Interviewer: The target is an HTH luxR-type domain-containing protein from Bacteroidota: MKGEIFIKPTLTRREEEILRLISQEYTSNEIARLLEISVRTVETHRKNLLIKTSSNSVVGLLKYAIQQGWVPGFYRNTKL

The starting nanobody, numbered sequentially along the chain: EVQLVESGGGLVQPGGSLRLSCAASGRTSSVISTGWFRQAPGKGRELVASITVTGRAIYYPDSVEGRFTISRDNAKRMVYLQMNSLRAEDTAVYYCAADGIGSGGSGYDYWGQGTQVTVSS

Folding the sequences together gives this model.
């Protein structure tokens, strides 16, 4: 259960970079190219981010990044 | 390592238009997004538009939405801010800023010198 296993996230610098890129809608392939690492490595970091932030999906990661102030003003305009 | 140079500021009447340009040079491959900020005298800096290098994520605050449009030309390393229907409250120094991977910070670490926009009747 997410609420029962809460690890205060201490993200590495690389994990923070990847979370910021995910929050800005970069794909795993684009992240791999920008950081000069394999896509497999990006996906491993993504899985670790889900665990560290107690998130089930990219939406959860985005909510976390917003709470940390790492995504200032990076949403598509989705007003009704 | 990223240098940003703004241009296109000036004096304009209310209701007028201006287009600001931001030219990027240096290690621009690390840039993931570009934003336009403004600062009126005695006030803090305010984000007025942002765009990712992919162009897929764009933001405007309510104060400028529908009047300002950010766009980019990656081949020319340019970001533009088209400002229409300008008002006196848009008077400010406008800064181009870039968010870069590996910059050591958590957001916009590269800034231009600013360009003055003055809207006066």
């Amino acid at each position: 259960m997410k609420g029962e296993i809460f690890i205060k996230p201490t993200l590495t610098r690389r994990e923070e970079e990847i979370l910021r890129l995910i929050s800005q809608e970069y794909t795993s392939n684009e992240i791999a190219r920008l950081l000069e690492i394999s896509v497999r490595t990006v996906e491993t970091h993504r899985k670790n981010l889900l665990i560290k932030t107690s998130s089930n999906s990219v939406v959860g990661l985005l909510k976390y990044a917003i709470q940390q102030g790492w995504v200032p003003g990076f949403y598509r305009n989705t007003k009704l | 390592e990223v240098q940003l140079v703004e241009s296109g500021g000036g004096l304009v009447q209310p209701g007028g238009s201006l287009r600001l340009s931001c030219a990027a040079s240096g290690r621009t491959s690390s840039v993931i997004s570009t934003g336009w900020f403004r600062q009126a005298p005695g006030k803090g800096r305010e984000l007025v538009a942002s765009i990712t290098v992919t162009g897929r994520a764009i933001y405007y605050p309510d104060s400028v939405e529908g009047r300002f449009t950010i766009s980019r030309d990656n081949a020319k390393r340019m970001v533009y801010l088209q400002m229409n229907s300008l008002r006196a409250e848009d008077t400010a120094v406008y800064y181009c800023a870039a968010d870069g991977i590996g910059s050591g910070g958590s957001g916009y670490d590269y800034w231009g010198q600013g360009t003055q926009v003055t809207v006066s009747s």

Designer: Every structure and effect here is computed by a model, not measured.

Interviewer: Val53→Ile + Ile101→Met changes the binder's CDR2 and CDR3, in a starting design with no reliable pose. Good or bad for binding?

Designer: Neither, as predicted. Both swaps stay hydrophobic and the pose stays uncertain, so the start remains the baseline.

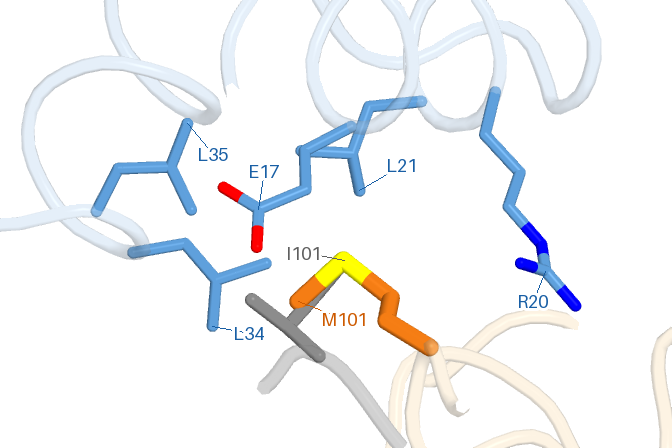
Ile101→Met near target Glu17, Leu21 and Leu35, with the old side chain gray, the new one orange and target residues blue. In every panel, a dashed line is a polar contact in that particular model; some don't hold up in repeat predictions, and the text doesn't count them.

Interviewer: Gly100→Thr + Gly102→Ser replaces two CDR3 glycines whose contacts are unknown. Does it make a better binder?

Designer: No, it's predicted to be no different. Restricting the loop's flexibility yields no settled pose, and the baseline stands.

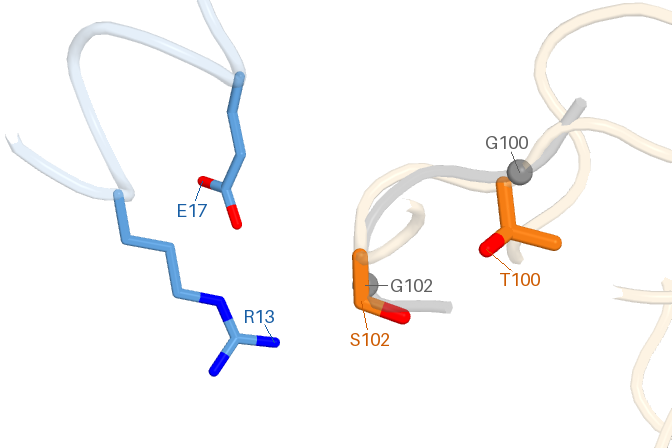
Gly100→Thr + Gly102→Ser with target Arg13 and Glu17.

Interviewer: Thr52, in CDR2, has no dependable contacts either. Does binding get worse or better with Thr52→Ser?

Designer: Better, the model suggests, and this becomes the baseline. A pose emerges with Ser52 grazing target Gln24 and Tyr26. Shedding a methyl group may let the loop sit closer.

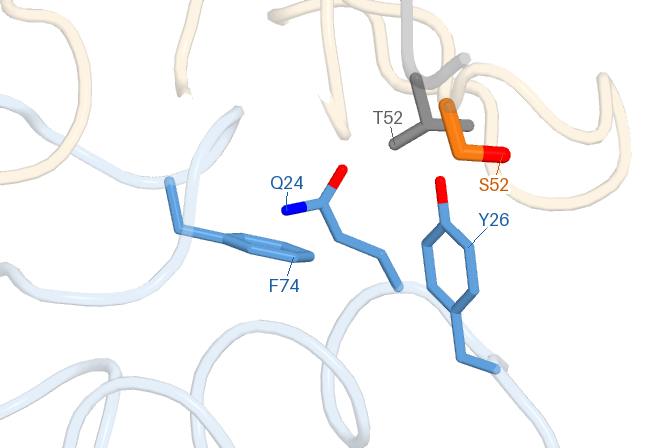
Thr52→Ser with target Gln24, Tyr26 and Phe74.

Interviewer: Ser29, in CDR1, brushes target Leu34, while Ile101 rests against target Glu17 and Leu21. Rate Ser29→Thr + Ile101→Leu.

Designer: Harmful, by prediction. The pose becomes uncertain, so both are dropped. Either the added methyl or the shifted branch could spoil the fit.

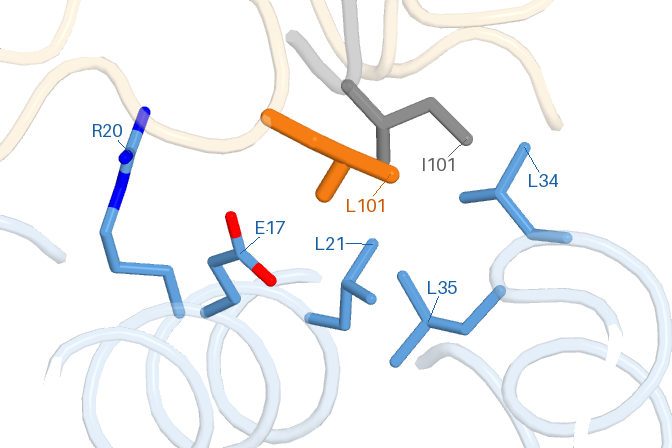
Ile101→Leu with target Glu17, Leu21 and Leu35.

Interviewer: Gly107, in CDR3, lightly touches target Arg20. Explain what Gly107→Leu does.

Designer: It impairs predicted binding and leaves no clear pose. The loop may need glycine's flexibility or small size, so glycine stays.

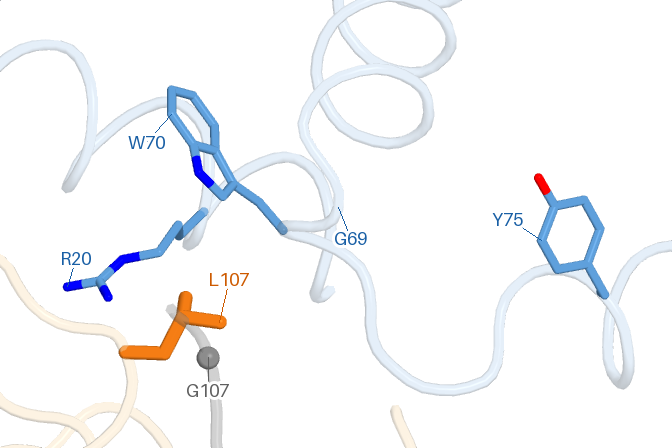
Gly107→Leu with target Arg20, Trp70 and Tyr75.

Interviewer: Gly55 and Ile58, in CDR2, have no consistent contacts, and Ile101 still meets target Glu17 and Leu21. Good or bad: Gly55→Arg + Ile58→Val + Ile101→Val?

Designer: Good, in the prediction, and all three enter the baseline. Val101 keeps those contacts and adds target Leu35, while the other two still lack steady partners. A compact hydrophobic group may nestle better between the helices, though the credit can't be separated.

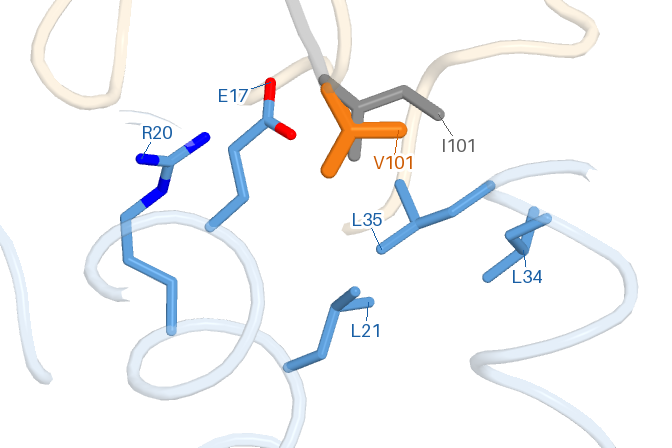
Ile101→Val with target Glu17, Leu21 and Leu35.

Interviewer: Tyr59, in CDR2, lies against target Pro72 and Gly73. In CDR3, Gly105 skims target Arg20 and Tyr108 has no regular partner. Does Tyr59→Trp + Gly105→Pro + Tyr108→Phe make a better binder?

Designer: No, a worse one is predicted, without a reliable pose. The larger ring or the stiffened loop could be responsible. None is kept.

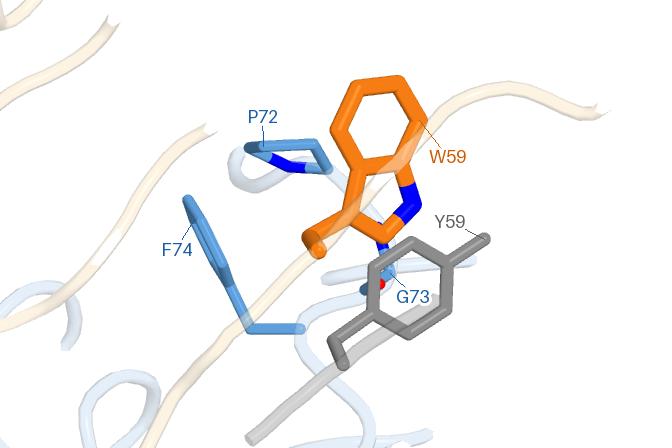
Tyr59→Trp with target Pro72, Gly73 and Phe74.

Interviewer: Arg56, in CDR2, forms a salt bridge with target Glu30 and hydrogen-bonds to the target's Glu25 backbone. Ser29 and Tyr59 sit as before. Worse or better with Ser29→Phe + Arg56→Pro + Tyr59→His?

Designer: Far worse, the model says, with no settled pose, so the baseline holds. Proline can supply neither of arginine's interactions, making it a plausible culprit among the three.

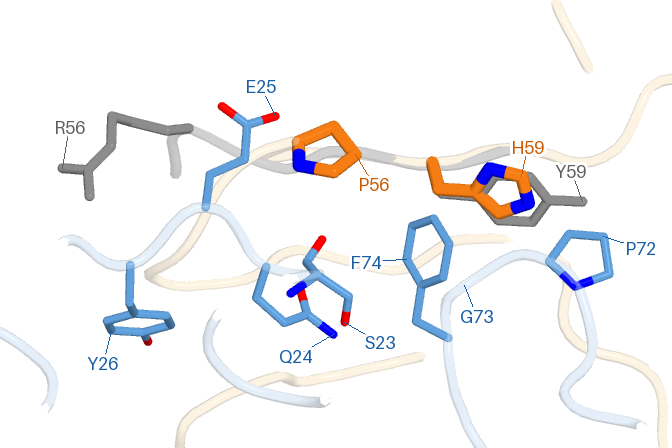
Arg56→Pro + Tyr59→His overlaid on the baseline pose, with target Glu25, Pro72 and Gly73.

Interviewer: Ile32, in CDR1, packs against target Leu21 and Tyr26, and its backbone hydrogen-bonds to Tyr26. Rate Ile32→Met.

Designer: Very harmful, as modelled, and discarded. No dependable pose remains. Methionine is also hydrophobic, so isoleucine's branched shape probably matters.

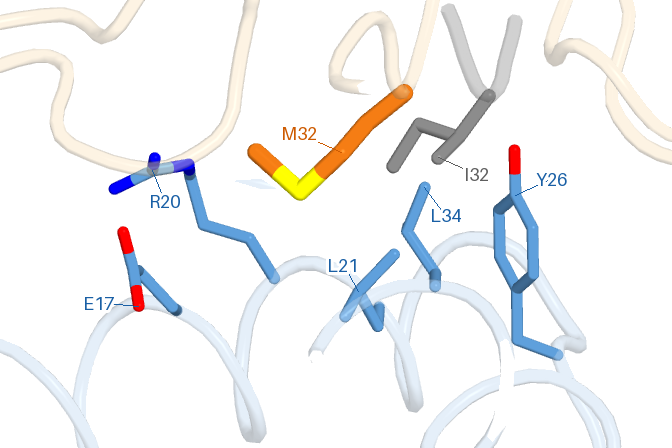
Ile32→Met with target Leu21, Tyr26 and Leu34.

Interviewer: Ser33, in CDR1, just reaches target Gln24, and Ser103, in CDR3, just reaches target Glu17. Explain what Ser33→Ala + Ser103→Asn does.

Designer: It enhances predicted binding and gives a new baseline. Both contacts stay light, but binder Val58 now packs against target Arg76 and Thr78, and binder Asp99 hydrogen-bonds to target Gln24. The benefit may be indirect, through how the loops settle.

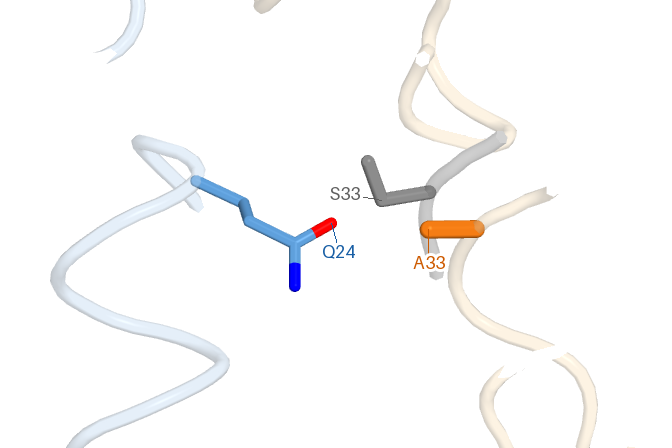
Ser33→Ala with target Gln24.

Interviewer: Arg55 now brushes target Thr78, and Ser106, in CDR3, brushes target Arg20. Good or bad: Arg55→Thr + Ser106→Tyr?

Designer: Very bad, by prediction, and neither is kept. The pose turns unreliable. Tyrosine may crowd the target's helix, but such light contacts don't establish a cause.

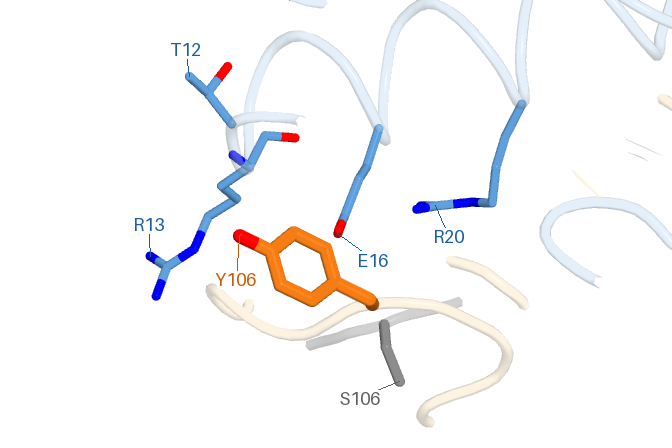
Ser106→Tyr overlaid on the baseline pose, with target Arg13, Glu16 and Arg20.

Interviewer: Neither Ser30, in CDR1, nor Gly105 has a steady contact at this point. Does Ser30→Asn + Gly105→Ser make a better binder?

Designer: Yes, it's predicted to, and both join the baseline. The Ser105 backbone hydrogen-bonds to target Arg13, and binder Ser106 gains a hydrogen bond to target Arg20. Serine may steady CDR3, although Asn30, still without a partner, could contribute.

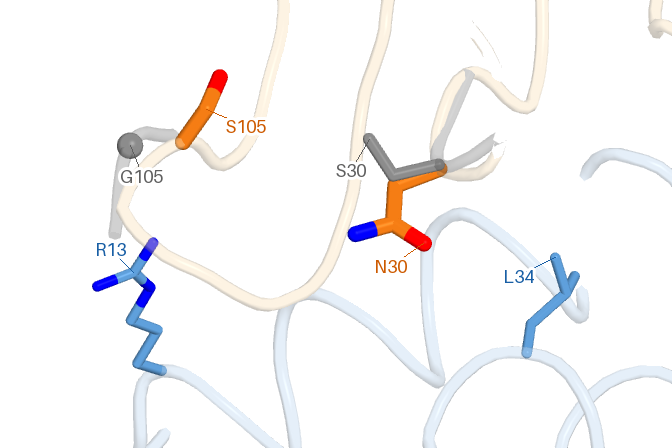
Ser30→Asn + Gly105→Ser with target Arg13 and Leu34, the old binder overlaid on the new pose.

Interviewer: Ala57, in CDR2, sits against target Gln24 and Tyr75. Val58 pairs backbones with target Arg76 and packs against it and Thr78. Val101 meets target Glu17, Leu21 and Leu35. Worse or better with Ala57→Met + Val58→Thr + Val101→Tyr?

Designer: Far worse in the prediction, with no clear pose, so all are dropped. Two packed side chains grow and another turns polar. Crowding is plausible, but no single mutation can be blamed.

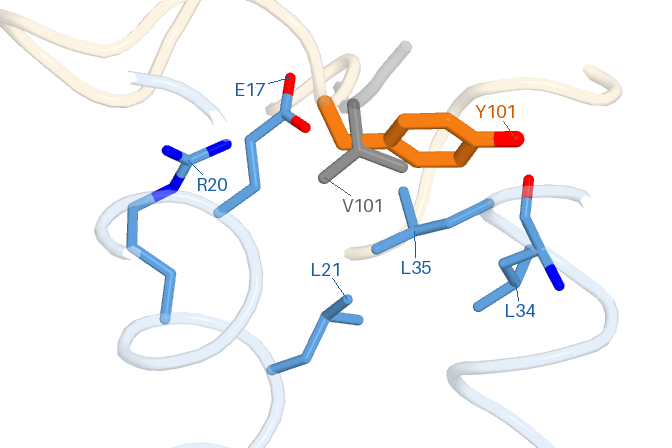
Val101→Tyr overlaid on the baseline pose, with target Glu17, Leu21 and Leu35.

Interviewer: Ser52 now packs against target Tyr26. Rate Ser52→Arg.

Designer: Strongly harmful, the model predicts, and the pose is no longer dependable. Serine stays. Since it also beats threonine, space here is probably tight.

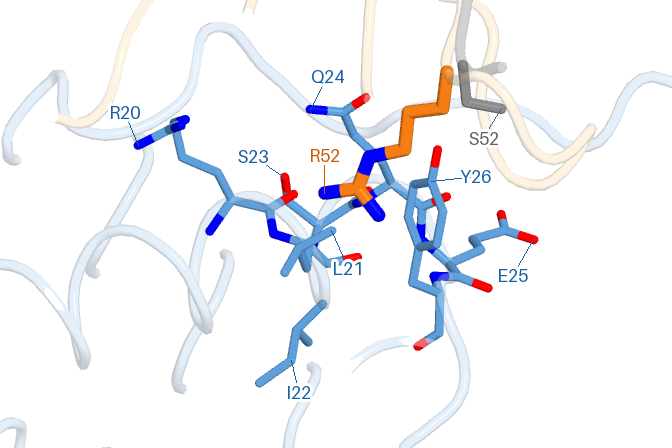
Ser52→Arg overlaid on the baseline pose, with target Gln24, Glu25 and Tyr26.

Interviewer: Thr54, in CDR2, also leans on target Tyr26. Explain what Thr54→Trp does.

Designer: It severely impairs predicted binding and leaves the pose unresolved, so threonine stays. Tryptophan may be too bulky, or the hydroxyl may be missed.

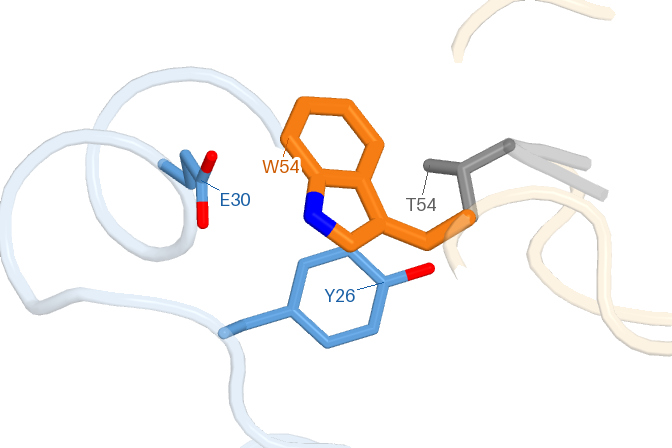
Thr54→Trp with target Tyr26 and Glu30.

Interviewer: Tyr59 now hydrogen-bonds to the target's Pro72 backbone and lies against Pro72, Gly73 and Tyr75. Good or bad: Tyr59→Arg?

Designer: Bad, as predicted, so it isn't kept. Arg59 forms a salt bridge with target Glu25 and packs against Phe74. Binder Ile32, Ala33 and Ala57 gain packing on target Arg20, Gln24 and Glu25, respectively. But binder Ser52 and Val53 lose their contacts with target Tyr26, and Ala57 leaves target Tyr75. The new charge pair apparently can't repay the disturbed fit around those rings.

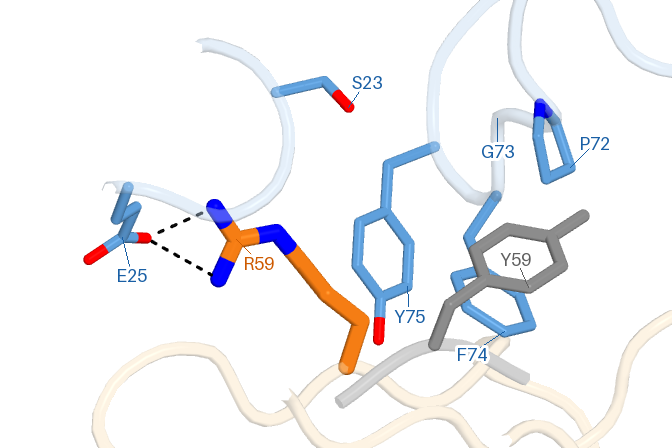
Tyr59→Arg with target Glu25, Pro72, Phe74 and Tyr75.

Interviewer: Thr54 rests on target Tyr26, and Ala57 on target Gln24 and Tyr75. Does Thr54→Ile + Ala57→Pro make a better binder?

Designer: No, a far worse one is predicted, with no trustworthy pose. Proline may distort CDR2, or position 54 may need its small polar side chain. The baseline stands.

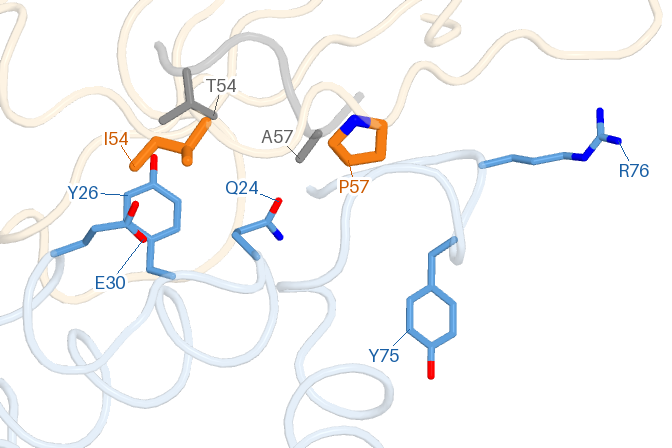
Thr54→Ile + Ala57→Pro with target Gln24, Tyr26 and Tyr75.

Interviewer: Ile32 still contacts target Leu21 and Tyr26. Worse or better with Ile32→Trp?

Designer: Far worse, by prediction, and it's dropped. The pose is again uncertain. Together with methionine, this suggests a site that selects for shape as well as hydrophobicity.

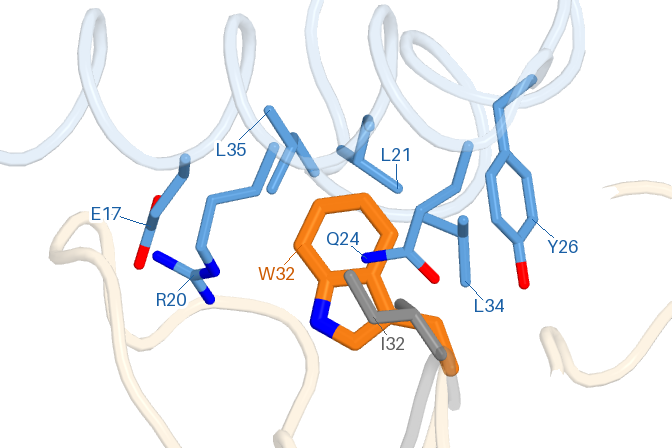
Ile32→Trp overlaid on the baseline pose, with target Leu21, Tyr26 and Leu34.

Interviewer: Which design comes out best?

Designer: The baseline carrying Ser30→Asn + Ser33→Ala + Thr52→Ser + Gly55→Arg + Ile58→Val + Ile101→Val + Ser103→Asn + Gly105→Ser. Its modelled interface is confident, and its predicted binding is far better than the start's: EVQLVESGGGLVQPGGSLRLSCAASGRTSNVIATGWFRQAPGKGRELVASISVTRRAVYYPDSVEGRFTISRDNAKRMVYLQMNSLRAEDTAVYYCAADGVGNGSSGYDYWGQGTQVTVSS

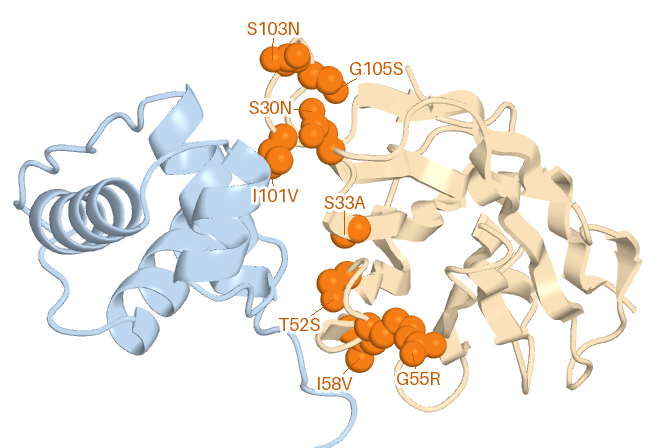
The final complex, with the target pale blue, the binder pale orange and side chains that differ from the start as orange spheres.

Interviewer: What does this target want from a binder?

Designer: The predictions favor a close fit around target Tyr26 and Leu21, with branched Ile32 against both, and small Ser52 and Thr54 beside Tyr26. Compact Val101 covers the neighboring patch of target Leu21 and Leu35.

Along the target's C-terminal loop, they favor small Ala57 against Tyr75, Val58 pairing backbones with Arg76, and Tyr59 offering Pro72 both a ring and a hydroxyl.

Complementary charges surround that packing: binder Arg56 with target Glu30, Asp99 with target Arg20, and framework Glu65 with target Arg76. Small CDR3 residues, including Gly102, Ser105 and Ser106, supply hydrogen bonds to the helix bearing target Arg13, Glu17 and Arg20.

The predictions argue against bulkier replacements at binder positions 32, 52, 54 and 107, and against trading Tyr59 for a salt bridge. Prolines in the contacting loops also look risky, though each appears only alongside other mutations.